The binder covers a patch of the antibiotic biosynthesis monooxygenase from Rhizobiaceae where an alanine-rich helix lies beside a proline and glycine loop, with arginines and an asparagine around the edge. The binder is an 83-residue minibinder that meets this surface with its second and third helices. Structures and binding effects alike come from a predictive model's assessment of the interface, not from measurement.

Target sequence: MNQRRRSIGVHLRITCGPLEAESLLSALRDLQRSSRREPGNRMFDILQSSEHAGGFLVIEEFETEAALAAHRASNHFQRFKEATASLSLMIERFARV

Starting binder: MVEEEVREYAKIFEEAPKLAEPPDPKYEDELNDYLAELHREYGLSMEAYLVGVRIINEAVKNRAPLEAVKRALEAAAEALRGR

Predicted complex (target, then binder):
Amino acid sequence: MNQRRRSIGVHLRITCGPLEAESLLSALRDLQRSSRREPGNRMFDILQSSEHAGGFLVIEEFETEAALAAHRASNHFQRFKEATASLSLMIERFARV
Amino acid sequence: MVEEEVREYAKIFEEAPKLAEPPDPKYEDELNDYLAELHREYGLSMEAYLVGVRIINEAVKNRAPLEAVKRALEAAAEALRGR
Repeated sequence: MNQRRRSIGVHLRITCGPLEAESLLSALRDLQRSSRREPGNRMFDILQSSEHAGGFLVIEEFETEAALAAHRASNHFQRFKEATASLSLMIERFARV
Repeated sequence: MVEEEVREYAKIFEEAPKLAEPPDPKYEDELNDYLAELHREYGLSMEAYLVGVRIINEAVKNRAPLEAVKRALEAAAEALRGR
């Protein structure tokens, strides 16, 4: 029963203005709390830049594509998008090579 | 189809008295935790889990009472176990 499995990594740099940093962090922590409770989530880490208050890295890992799809369909993900819709975010996605 | 399945289970709560206030994060947490429990107990695939996620989304839009949504989630889990 040994199957080849690939976890799905999601690595983001999210940047906002310094006045928006507290709101972004609050929204990210709410998302993190809910995401970590998903059966298919293996990791959801938030790092904040020690040099720029509005600089964040988000490091996620999901067991399968279906787990990632479930995460993106979740109401807590939709709530995160709504909570941050008024923020001026720059988001850069990184793929593992 | 997943949309047809979601709509069928949503019938379980469509006519229930609606919440007076919009659902809050605590309501969503309780439903997501219950769905995670069902996933573990019924051995659901992640695809079947996604059906439950979409049922919760519909319940939030419908302002459905918590217990009616839990019944819908359990019905879906029971129907989808082993698939």

At the start, binder helix 2 presents acidic side chains to target Arg33, Arg37 and Arg79, while helix 3 lies along the target's alanines from Ala66 to Ala73. Every change is made in the binder, and each trial is built on and compared with the best design so far.

## Trial 1: positions 28, 29 and 47

This trial puts isoleucine in place of Glu28, glutamate in place of Asp29 and aspartate in place of Glu47. Glu28 touches target Asn75 and forms a salt bridge with Arg79, Asp29 pairs with target Arg33 and Arg37, and Glu47 rests on target Ala66. When these changes are introduced, the predicted complex is weaker.

Glu29 keeps both salt bridges, but Ile28 cannot pair with Arg79, Asp47 only grazes Ala66, and binder Met46 loses target Gly40. Any of these losses may contribute.

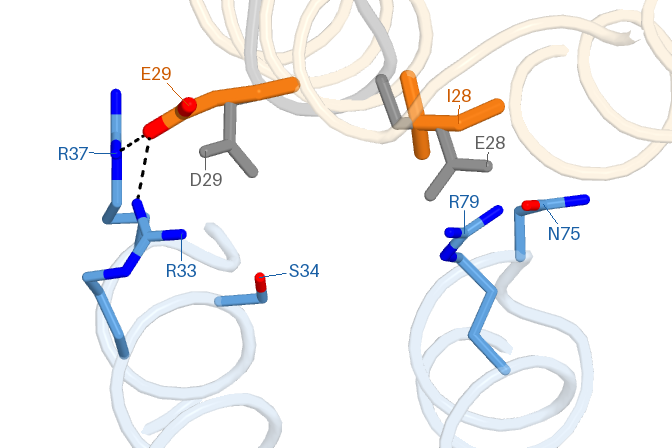
Glutamate in place of Asp29 and isoleucine in place of Glu28, with old side chains gray, new ones orange, and target residues including Arg33, Arg37 and Arg79 blue. Here and below, any dashes link polar atoms that lie close in one sampled model; the description keeps to bonds found in a majority of the models.

## Trial 2: positions 46 and 49

Helix 3 takes alanine in place of Met46, which lies against target Gly40, Ala66 and Ala67, and phenylalanine in place of Tyr49, which touches target Pro39 and Ala70. The pair likely disfavors complex formation to a large degree.

The binder can no longer be placed reliably. Losing methionine's bulk is a plausible cause, though the missing tyrosine hydroxyl may also matter.

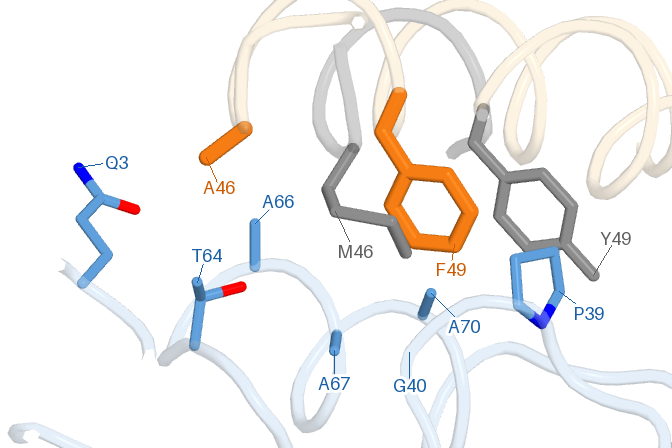
Alanine in place of Met46 and phenylalanine in place of Tyr49, with target Pro39, Gly40, Ala66, Ala67 and Ala70.

## Trial 3: positions 33, 57 and 60

The changes are glutamine in place of Asp33, serine in place of Asn57 and isoleucine in place of Val60. Asp33 pairs with target Arg37, Asn57 hydrogen bonds to the backbone of target Ala73, and Val60 brushes target Asn75. The variant is predicted to be far less able to bind.

No dependable arrangement of the complex emerges. Glutamine lacks the charge for a salt bridge and serine may not reach the backbone, so both polar anchors could be compromised.

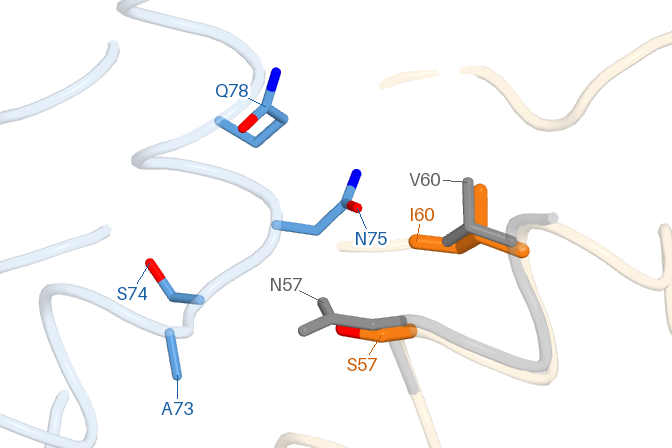
Serine in place of Asn57 and isoleucine in place of Val60, with target Ala73, Ser74 and Asn75.

## Trial 4: positions 29, 33 and 39

Helix 2 receives glutamate in place of Asp29, asparagine in place of Asp33 and arginine in place of His39. Both aspartates pair with target Arg37, Asp29 also with target Arg33, and His39 rests on target Pro39. Following these changes, the binder is expected to bind less tightly.

It sits differently on the target, and none of the new residues holds a stable contact. A less negative helix may be a poorer match for the arginines.

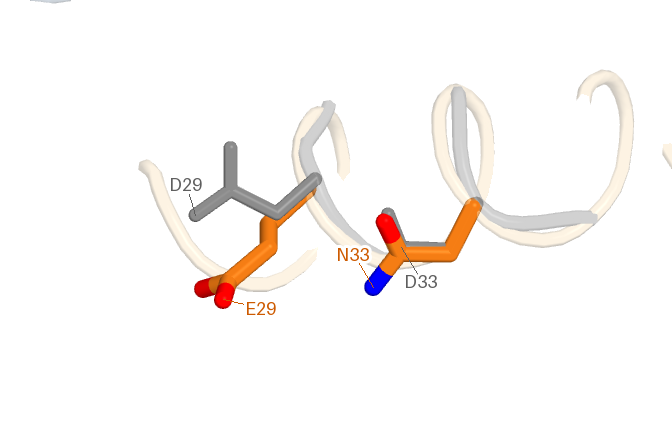
Glutamate in place of Asp29 and asparagine in place of Asp33, with the earlier binder superimposed on the new pose.

## Trial 5: position 49

Histidine in place of Tyr49 puts a smaller ring where the tyrosine meets target Pro39 and Ala70. Modeling suggests that the binder loses affinity.

His49 keeps Pro39 but not Ala70, and binder Ala36 loses its packing against Pro39. Thinner coverage of this patch probably accounts for the loss in this design.

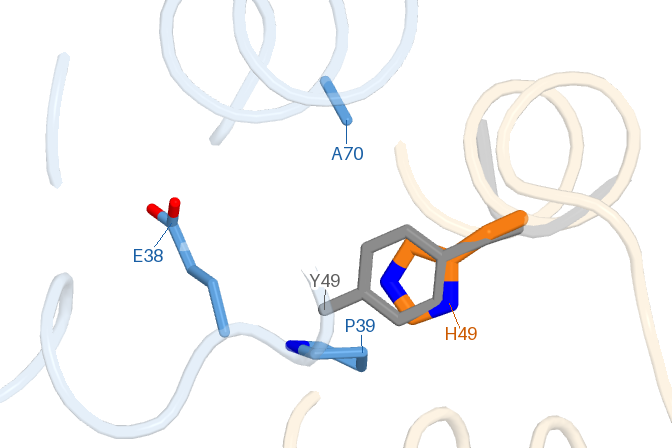
Histidine in place of Tyr49, with target Glu38, Pro39 and Ala70.

## Trial 6: position 57

Glycine goes in place of Asn57, the helix 3 residue that hydrogen bonds to the backbone of target Ala73. In the prediction, this appears severely detrimental to binding.

The binder's position becomes uncertain. Glycine has no side chain to make the bond and also tends to destabilize helices, and either effect could be responsible.

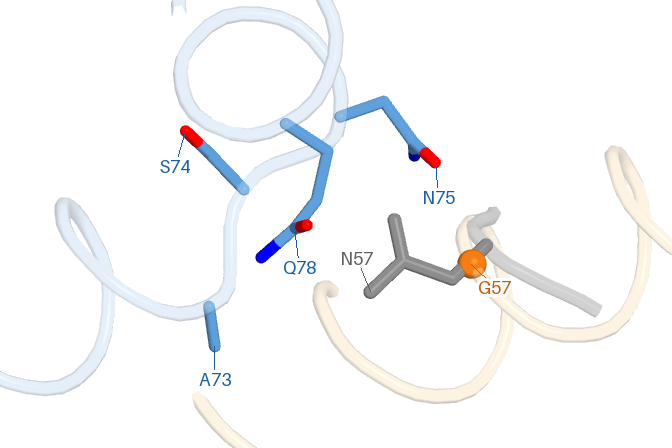
Glycine in place of Asn57, with target Ala73, Ser74 and Asn75.

## Trial 7: positions 29, 39 and 47

Alanine goes in place of each of Asp29, His39 and Glu47. Their target partners are Arg33 and Arg37 for Asp29, Pro39 for His39, and Ala66 for Glu47. With the alanines introduced, the modeled complex is much weaker.

No trustworthy binding geometry remains. Trimming contacts on both helices while removing two negative charges probably costs too much, but the share of each change is unknown.

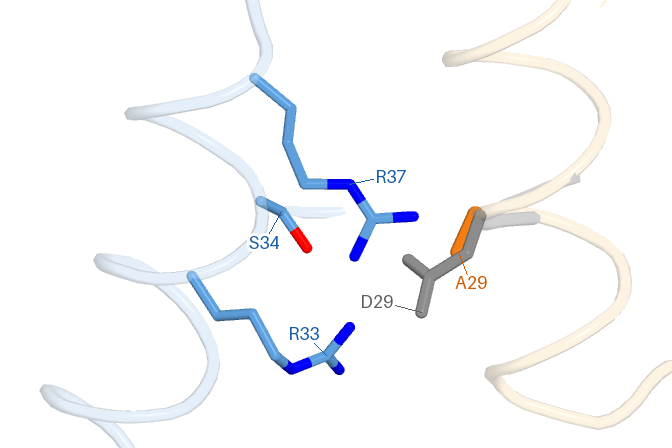
Alanine in place of Asp29, superimposed on the earlier pose, with target Arg33, Ser34 and Arg37.

## Trial 8: position 28

Histidine goes in place of Glu28, which lies against target Asn75 and pairs with Arg79. The change likely disfavors complex formation.

His28 still touches Asn75, but the salt bridge is gone, as it is with isoleucine in trial 1. This single change suggests that the negative charge matters here.

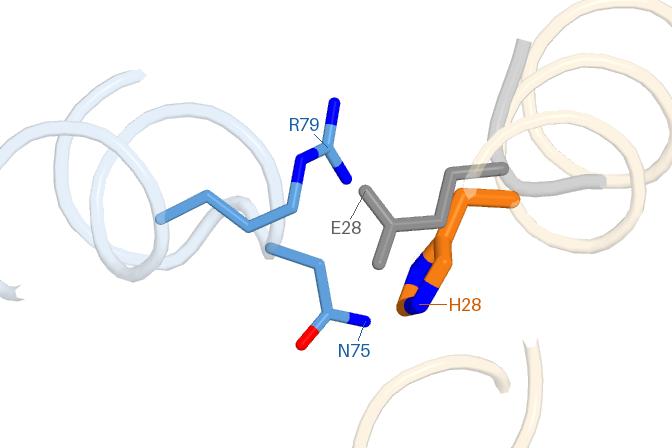
Histidine in place of Glu28, with target Asn75 and Arg79.

## Trial 9: position 46

Glutamine in place of Met46 puts a polar side chain of similar length where methionine covers target Gly40, Ala66 and Ala67. The change is predicted to leave the binder less able to bind.

Gln46 keeps both alanines and gains a hydrogen bond to target Glu63, but loses Gly40. The new bond probably fails to repay the cost of moving an amide out of water onto a largely nonpolar surface.

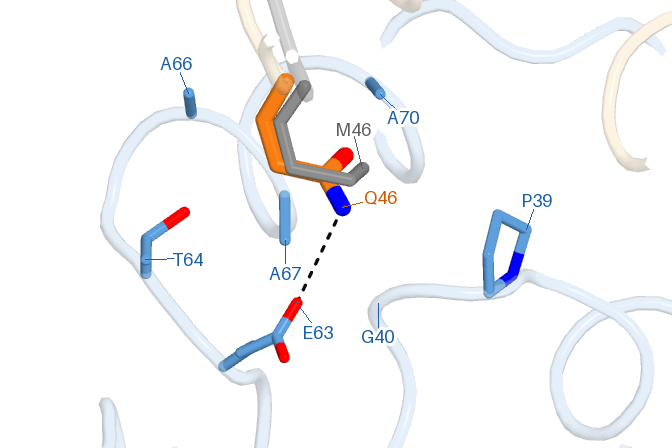
Glutamine in place of Met46, with target Gly40, Glu63, Ala66 and Ala67.

## Trial 10: positions 47 and 50

Helix 3 takes aspartate in place of Glu47, which rests on target Ala66, and phenylalanine in place of Leu50, which covers target Ala69 and Ala70. Following these changes, the binder is expected to hold the target less tightly.

Phe50 additionally reaches target Ala73, but Asp47 hardly meets Ala66 and binder Met46 loses target Gly40. Both losses also accompany Asp47 in trial 1, which casts suspicion on the shorter acid without clearing phenylalanine.

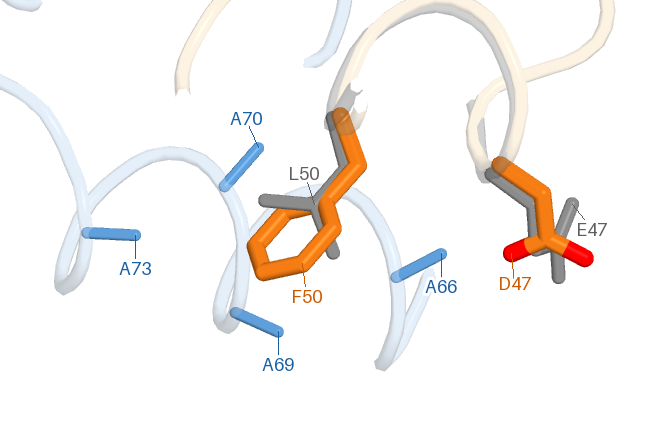
Phenylalanine in place of Leu50 and aspartate in place of Glu47, with target Ala66, Ala69, Ala70 and Ala73.

## Trial 11: positions 28, 33 and 50

The changes are alanine in place of Glu28, glutamine in place of Asp33 and valine in place of Leu50. The acids pair with target Arg79 and Arg37 respectively, and Leu50 covers target Ala69 and Ala70. Modeling suggests a large loss of affinity.

The variant has no well-defined place on the target, plausibly because it gives up both salt bridges and shortens a nonpolar side chain at once.

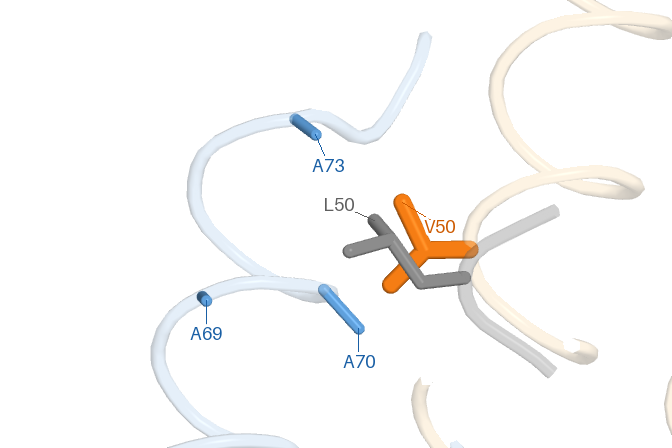
Valine in place of Leu50, with target Ala69, Ala70 and Ala73.

## Trial 12: positions 29, 47 and 53

This trial puts tryptophan in place of Asp29, glycine in place of Glu47 and phenylalanine in place of Val53. Asp29 pairs with target Arg33 and Arg37, while Glu47 and Val53 touch target Ala66 and Ala73 respectively. The combination appears highly detrimental to predicted binding.

The complex is too uncertain for contacts to be read. Crowding by the large rings, lost charge and a helix loosened by glycine are all possible causes.

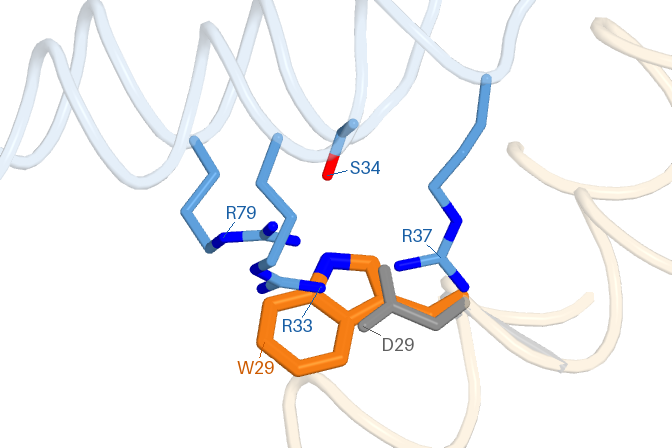
Tryptophan in place of Asp29, superimposed on the earlier pose, with target Arg33, Arg37 and Arg79.

## Trial 13: position 54

Leucine goes in place of Arg54, a helix 3 residue with no lasting target contact. When it is introduced, the predicted complex is tighter, and the variant replaces the starting binder as the best design so far.

Leu54 only skims target Ala73, so contacts explain little. Removing a positive charge from a binder facing several arginines may help, as may a nonpolar side chain near the alanines.

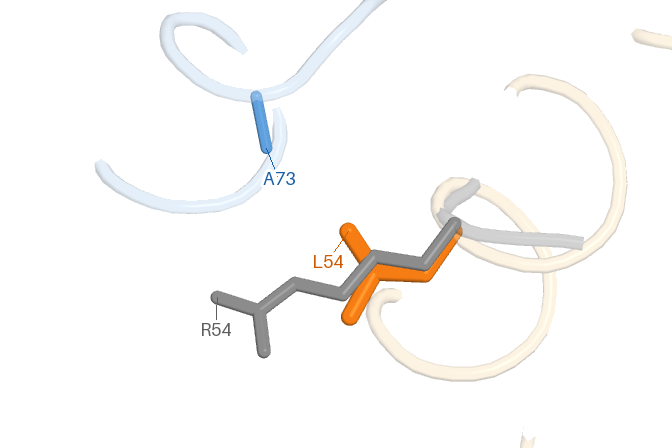
Leucine in place of Arg54, with target Ala73.

## Trial 14: positions 21, 36 and 49

The Leu54 design receives arginine in place of Glu21, isoleucine in place of Ala36 and histidine in place of Tyr49. Glu21 sits in a loop without a stable target contact, Ala36 now only grazes target Arg37 and Pro39, and Tyr49 touches target Pro39 and Ala70. Together the changes likely favor complex formation, and all three are carried forward.

Ile36 lies against Arg37, His49 touches only Pro39, and Arg21 finds no steady partner. Binder Met46 gains Pro39 and binder Asn57 gains a hydrogen bond to target Asn75, while binder Val53 loses target Ser74. Because His49 alone is unfavorable in trial 5, the other changes or Leu54 may offset or accommodate it. The added bulk of Ile36 is a plausible contributor, but is not tested alone.

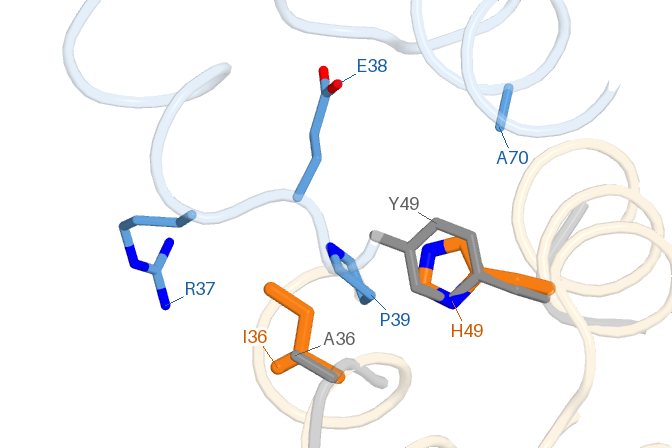
Histidine in place of Tyr49 and isoleucine in place of Ala36, with target Arg37, Pro39 and Ala70.

## Trial 15: positions 33 and 46

Glutamate goes in place of Asp33, which pairs with target Arg37, and leucine in place of Met46, which now covers target Pro39, Gly40, Ala66 and Ala67. The variant is predicted to be better able to bind, and both changes are kept.

Glu33 preserves the salt bridge. Leu46 gives up Ala66 but keeps the other contacts and adds target Glu63 and Thr64. A branched nonpolar side chain may fit these loops better, although the longer acid could also contribute.

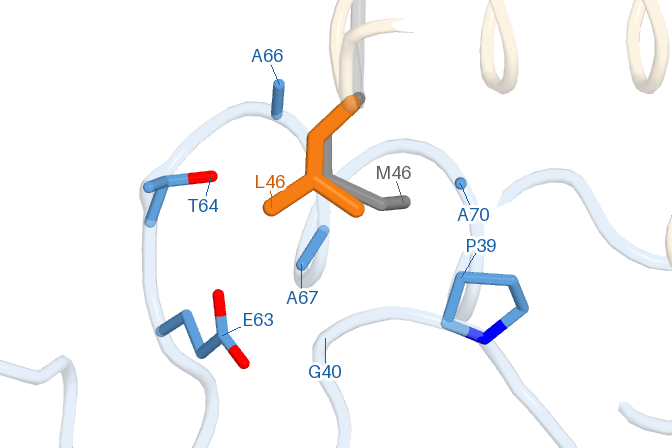
Leucine in place of Met46, with target Pro39, Gly40, Glu63, Thr64 and Ala67.

## Trial 16: position 57

Glutamate goes in place of Asn57, which now hydrogen bonds to target Asn75 as well as the Ala73 backbone. Following this change, the binder is expected to bind far less tightly.

As with serine and glycine here, no reliable placement is found. Asparagine can donate a hydrogen bond to a backbone carbonyl and a charged glutamate cannot, so the site probably needs a donor of the right reach.

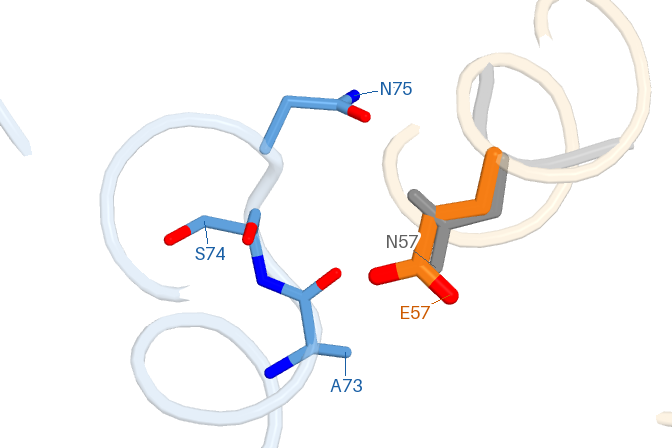
Glutamate in place of Asn57, superimposed on the earlier pose, with target Ala73, Ser74 and Asn75.

## Trial 17: positions 28, 29 and 60

The changes are aspartate in place of Glu28, histidine in place of Asp29 and tyrosine in place of Val60. In the best design so far, both acids pair with target Arg79, Glu28 rests on target Asn75, and Val60 brushes it. The set appears detrimental to modeled binding and is not kept.

Asp28 retains the salt bridge and hydrogen bonds to Asn75, which Tyr60 also packs against. However, His29 has no stable partner, and binder Asn57 loses its bond to Asn75. These losses seem to outweigh the gains.

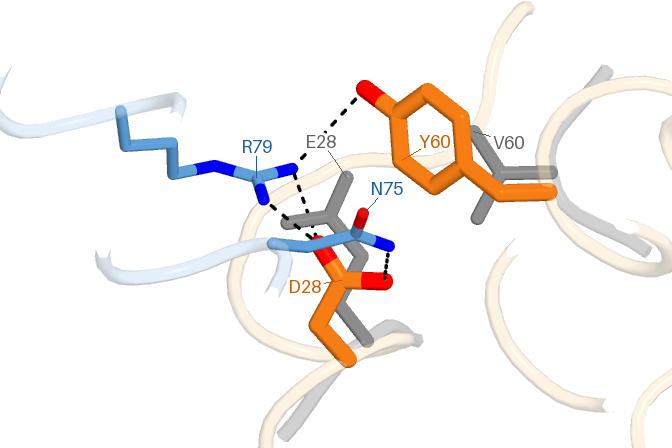
Aspartate in place of Glu28 and tyrosine in place of Val60, with target Asn75 and Arg79.

## The resulting design

The overall best is the design from trial 15, carrying Arg21, Glu33, Ile36, Leu46, His49 and Leu54. It is predicted to bind far better than the starting binder, and its interface is modeled with confidence.

Final binder: MVEEEVREYAKIFEEAPKLARPPDPKYEDELNEYLIELHREYGLSLEAHLVGVLIINEAVKNRAPLEAVKRALEAAAEALRGR

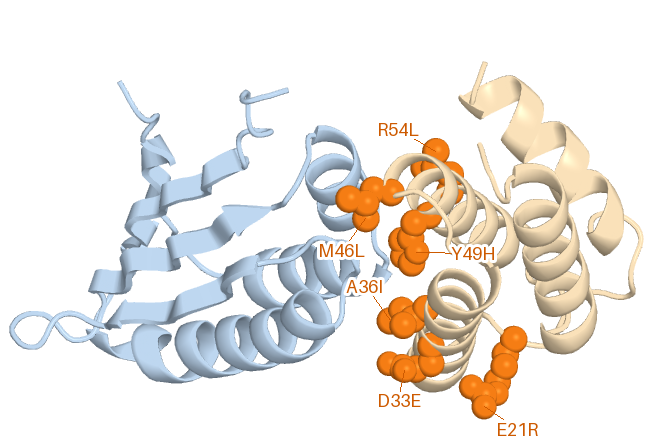
The final complex, with the target pale blue, the binder pale orange, and side chains that differ from the start as orange spheres.

## What this target wants from a binder

On binder helix 2, the predictions favor acids facing the arginines: Glu28 and Asp29 for target Arg79, and glutamate or aspartate at position 33 for target Arg37. Every variant that removes one of these charges fares worse, though only position 28 is tested alone. Binder Ile36 and His39 add packing against target Arg37 and Pro39 respectively.

On helix 3, they favor medium-sized nonpolar side chains: Leu46 against the target loops around Gly40 and Thr64, Leu50 and Val53 over target Ala69, Ala70 and Ala73, and leucine rather than arginine at position 54. Binder Glu47 covers target Ala66, and a ring at position 49 covers target Pro39, with histidine succeeding only alongside other changes. Binder Asn57 is especially sensitive, and its amide bonds to the target's Ala73 backbone and Asn75.

The predictions argue against replacing Asn57, neutralizing the helix 2 acids, or making position 46 polar. Less certainly, since these changes come only in combinations, they also argue against shortening the side chains at 46, 47 and 50 or placing large rings at 50 and 53.